A helical surface of an acyltransferase from Gammaproteobacteria posed a mixed chemical problem: greasy side chains lay among positively charged lysines and an arginine, and a binder had to accommodate both.

Target sequence: MKKAMRYLISIVIFKVFGGVKNARYLGVTVGNVSRIYTRYFGSEPFLVEIGNNVTISSNVTFLTHDGSYSLVSEENRRYYKFGRITIGNNVFVGANSTILPGVTIGDNVVIGTCSVVTKSVPSNTVYAGNPARFIKSFDSFSDSVTSSSNRNSHRSRNESYKDWVLKQL

Starting minibinder, 75 residues in three helices: MSDEERSEEFDRLASELKEAFRAFSENGGSPEDVKRIMEIVDQLAKLADYNEEAAEKLLKELTEQADALLAEDDQ

All structures and binding changes described here were computed, and none was measured.

At the start, the binder's first helix lay against target M5, L8, I9 and V12, its second covered the stretch from L8 to V16, and its third ran alongside residues from K2 to Y25. Each variant was built on the best design so far, called the template.

The A45W swap replaced an alanine in binder helix 2 that only grazed target K15. The change seemed to hurt predicted binding. The variant could not be placed reliably on the target, so its contacts were unknown; possibly the bulky indole lacked room.

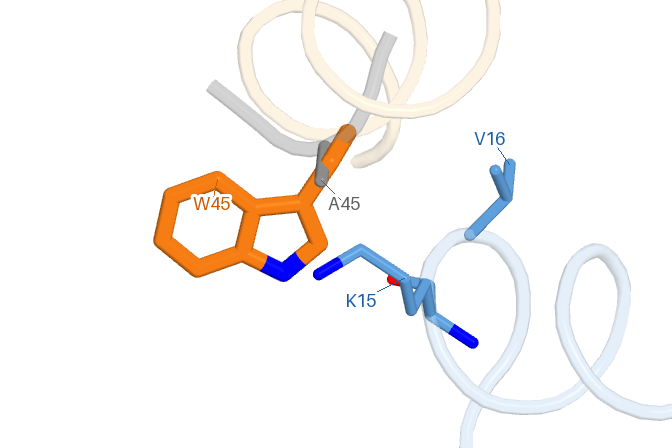
A45W beside target K15 and V16, with the old side chain in gray, the new one in orange and target residues in blue. Here and below, any dashes link polar atoms that lie close in one sampled model; the text counts only contacts that most of the models share.

F24Y+D73L altered a helix 1 ring resting on target M5 and L8, and a helix 3 aspartate lying against target K2. Predicted binding came out far better, and this variant became the template. Y24 kept both partners, while L73 reached target M1 as well as K2. Target M5 gained contact with binder L70 and lost it with F21. More nonpolar cover at the start of the target helix may have helped, but neither swap was tested alone.

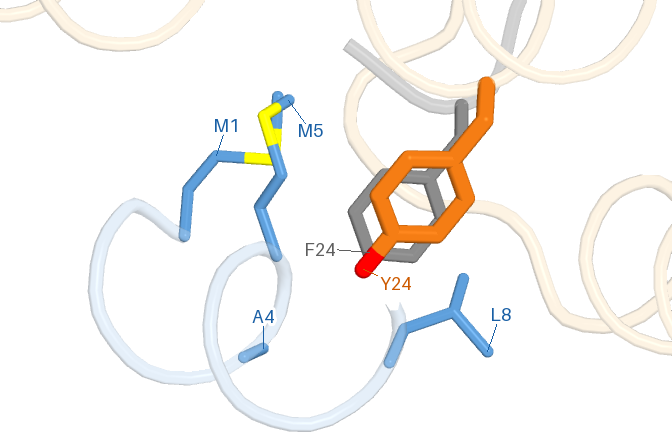
F24Y with target M1, A4, M5 and L8.

F21H+A55P changed a helix 1 phenylalanine seated on target L8, I9 and V12, and a helix 3 alanine touching target F17. The pair was expected to weaken the complex greatly. No dependable binding arrangement emerged. Histidine brings polarity to a greasy patch and proline disrupts helical hydrogen bonding, so either could have been responsible.

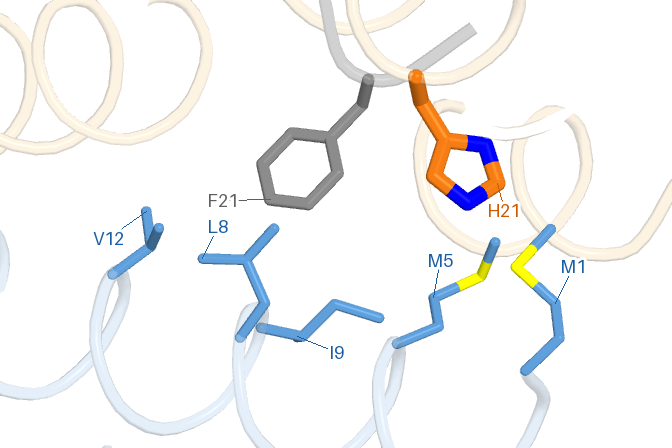
F21H, with the variant laid onto the earlier design's pose, near target M1, M5, L8, I9 and V12.

G29L+L70E replaced a loop glycine that brushed target M1 and a helix 3 leucine that met target K2, M5 and R6. In the model, this variant performed far worse than the template. L29 only skimmed target L8, and E70 traded the leucine's packing for a salt bridge to R6. The binder's L73 lost target M1, and its D74 lost a salt bridge to target K2. The new charge pair apparently did not repay these losses.

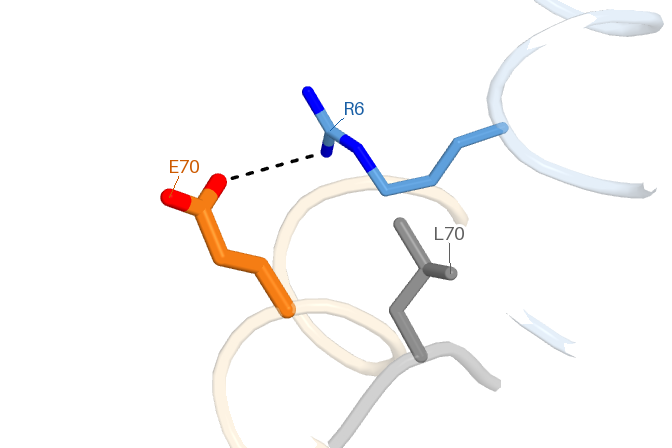
L70E and target R6, with the old binder laid onto the new pose.

L70E alone removed the same leucine from target K2, M5 and R6 while leaving the loop intact. Engagement with the target was predicted to be severely impaired. E70 formed salt bridges to both K2 and R6 but no longer touched M5. This swap was thus damaging without G29L, probably because exposed ion pairs, which compete with water, were worth less than nonpolar contact with the methionine.

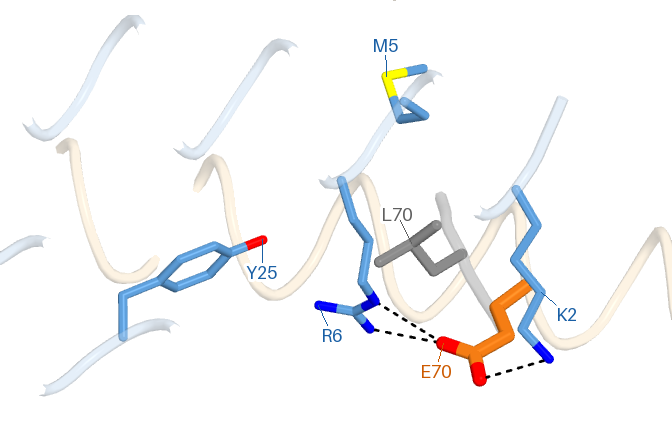
L70E with target K2, M5, R6 and Y25.

L59H exchanged a helix 3 leucine nestled against target I13, F17 and K21. By the model's reckoning, the variant was a far weaker binder than the template. H59 held on to F17 and K21 but lost I13. A polar imidazole was likely a poor match for this largely hydrocarbon patch.

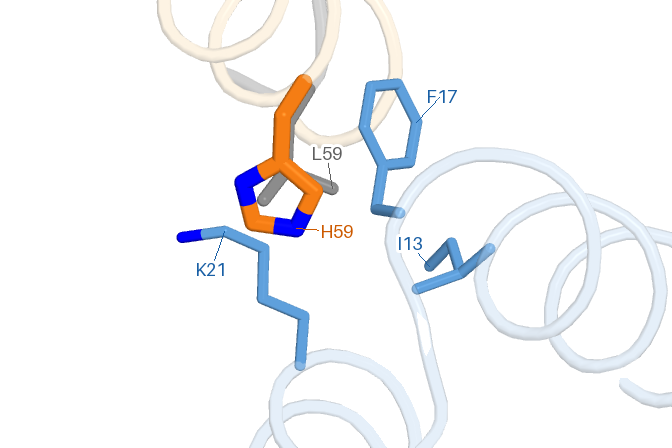
L59H with target I13, F17 and K21.

L17T changed a helix 1 leucine that made only glancing contact with target V12. The swap appeared to harm modelled binding. T17 had no consistent target partner, and so small a contact change explained little. Threonine, smaller and less suited to helices, may have loosened the binder's own core.

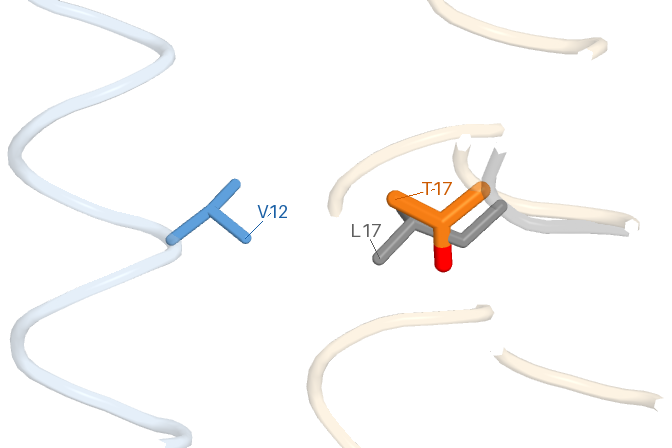
L17T beside target V12.

M38R+L44Q replaced two helix 2 residues, a methionine lying across target I11 and K15 and a leucine against target V16. Relative to the template, the prediction was far worse, and the model settled on no trustworthy complex. Both swaps made nonpolar contact sites polar, and arginine might also have repelled K15, but their effects could not be separated.

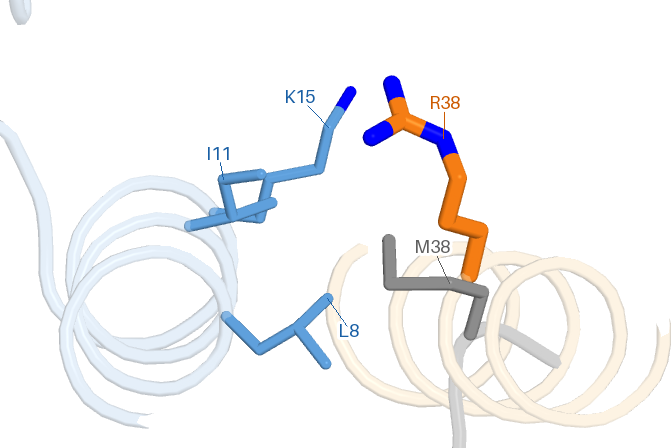
M38R with target L8, I11 and K15.

L70W put tryptophan in place of the helix 3 leucine that contacted target K2, M5 and R6. It was expected to weaken the complex substantially. W70 retained only R6, and binder L73 slipped off target M1. Like glutamate, tryptophan gave up M5, suggesting that this position needed a suitable shape as well as nonpolar character.

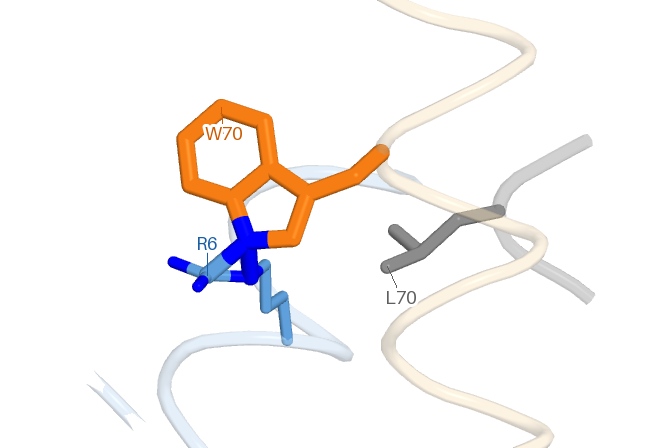
L70W and target R6, with the old binder superposed on the new pose.

L59F returned to the helix 3 leucine set against target I13, F17 and K21. The variant performed better than the template in the calculation and took its place. F59 kept all three partners, and binder D67 gained a hydrogen bond to target Y25, although A55 loosened from target F17 and L70 from target K2. The larger nonpolar ring plausibly filled the patch more fully than leucine, without histidine's polarity.

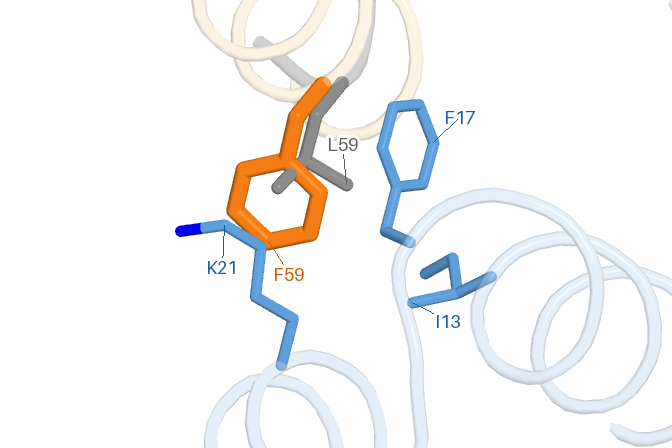
L59F with target I13, F17 and K21.

A55V enlarged a helix 3 alanine that now only just reached target F17. Engagement was predicted to be roughly preserved, and the swap was not carried forward. Binder V55 and L62 both settled against F17, but the added contact brought no clear benefit, perhaps because L58 and F59 already covered that ring.

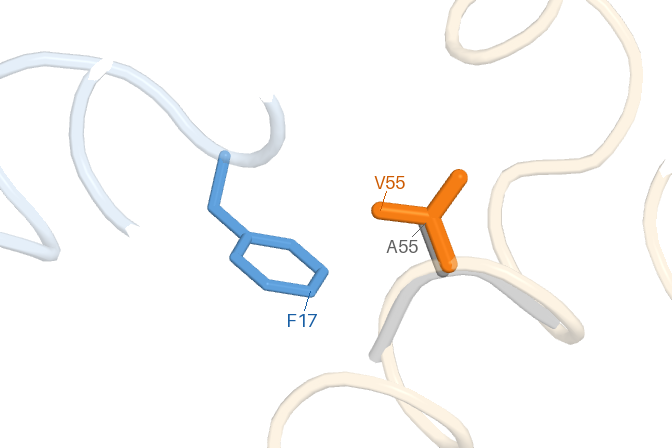
A55V beside target F17.

L62V shortened a helix 3 leucine in light contact with target V12 and F17. The model judged this variant a weaker binder than the template. V62 made no lasting contact with the target. Leucine may have filled space beneath the interface that valine could not reach, and valine is also a poorer helix former.

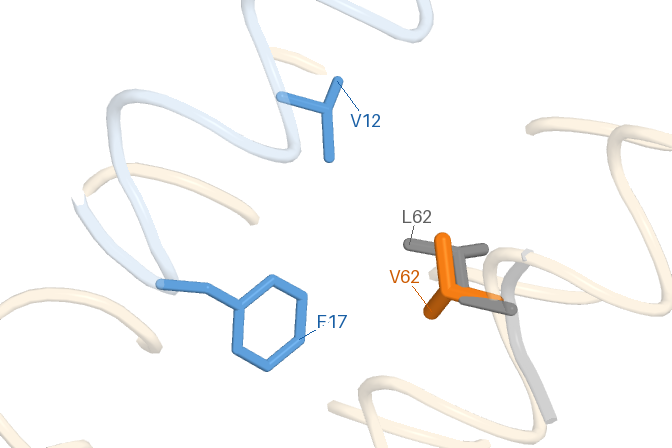
L62V with target V12 and F17.

K60E reversed the charge of a helix 3 residue with no regular target partner. The change seemed to do almost nothing to predicted binding, so the template stayed. E60 also found no partner, although binder L70 regained target K2. The new charge was probably too remote from the target's basic residues to matter.

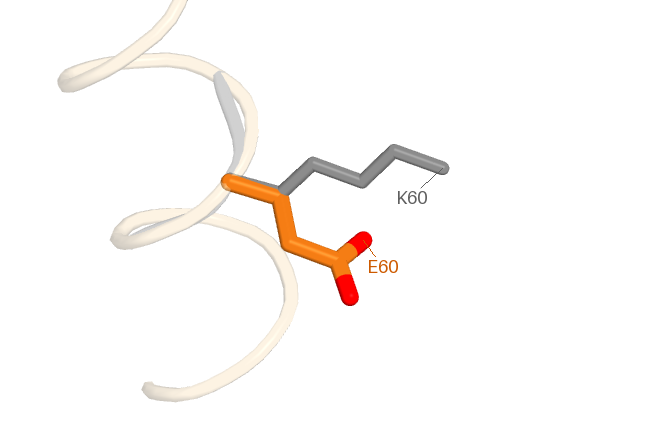
K60E, with no target residue close enough to be drawn.

L70W was then made on the template carrying F59, where the leucine touched target M5, R6 and I9. Computed binding was worse than the template's. W70 again kept only R6, while binder L73 lost target M1 and D74 lost its salt bridge to target K2. The broad ring presumably displaced this end of helix 3.

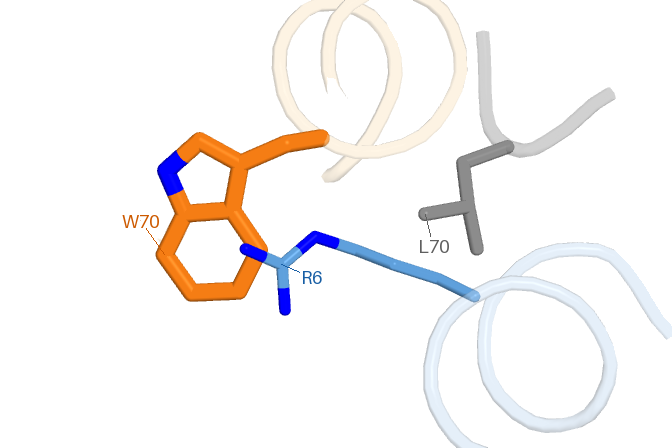
L70W near target R6, with the old binder overlaid on the new pose.

F21L removed the helix 1 ring that rested on target L8, I9 and V12. It was expected to leave the strength of the complex about unchanged, and was not adopted. L21 had no persistent target contact and binder V34 lost target L8, while binder S25 picked up target M5 and L70 picked up K2. These gains may have compensated, but the contacts did not clearly explain the tolerance.

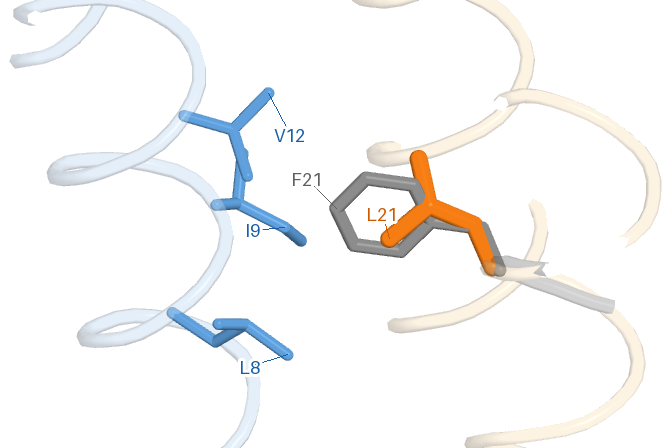
F21L with target L8, I9 and V12.

The best design overall carried F24Y+L59F+D73L. It had a confidently modelled interface and was predicted to bind far better than the start.

Final sequence: MSDEERSEEFDRLASELKEAFRAYSENGGSPEDVKRIMEIVDQLAKLADYNEEAAEKLFKELTEQADALLAELDQ

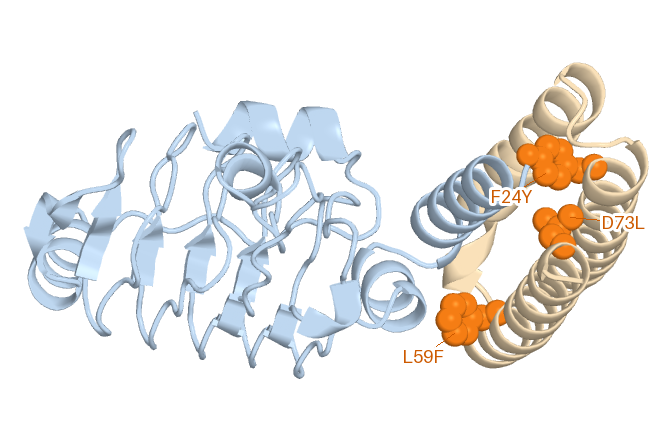
The whole final complex, with the target in pale blue, the binder in pale orange and the side chains that differ from the start as orange spheres.

The predictions favored a continuous nonpolar face along the target helix. Binder Y24 and L73, beneficial as a pair, covered target M1 and M5. Binder V34, I37, M38, V41 and L44 lined the target from L8 to V16. At binder position 59, facing target I13, F17 and K21, phenylalanine did best of the residues tried, while leucine was preferred at 70, against target M5, R6 and I9, and at the supporting positions 17 and 62. Polar contacts bordered this face, pairing binder E56, D67 and D74 with target K21, Y25 and K2, respectively.

The model tolerated leucine at binder position 21, valine at 55 and charge reversal at 60. It disfavored tryptophan at 45 or 70, shorter branched residues at 17 or 62, and variants that put polar groups into the nonpolar face, even when they gained salt bridges.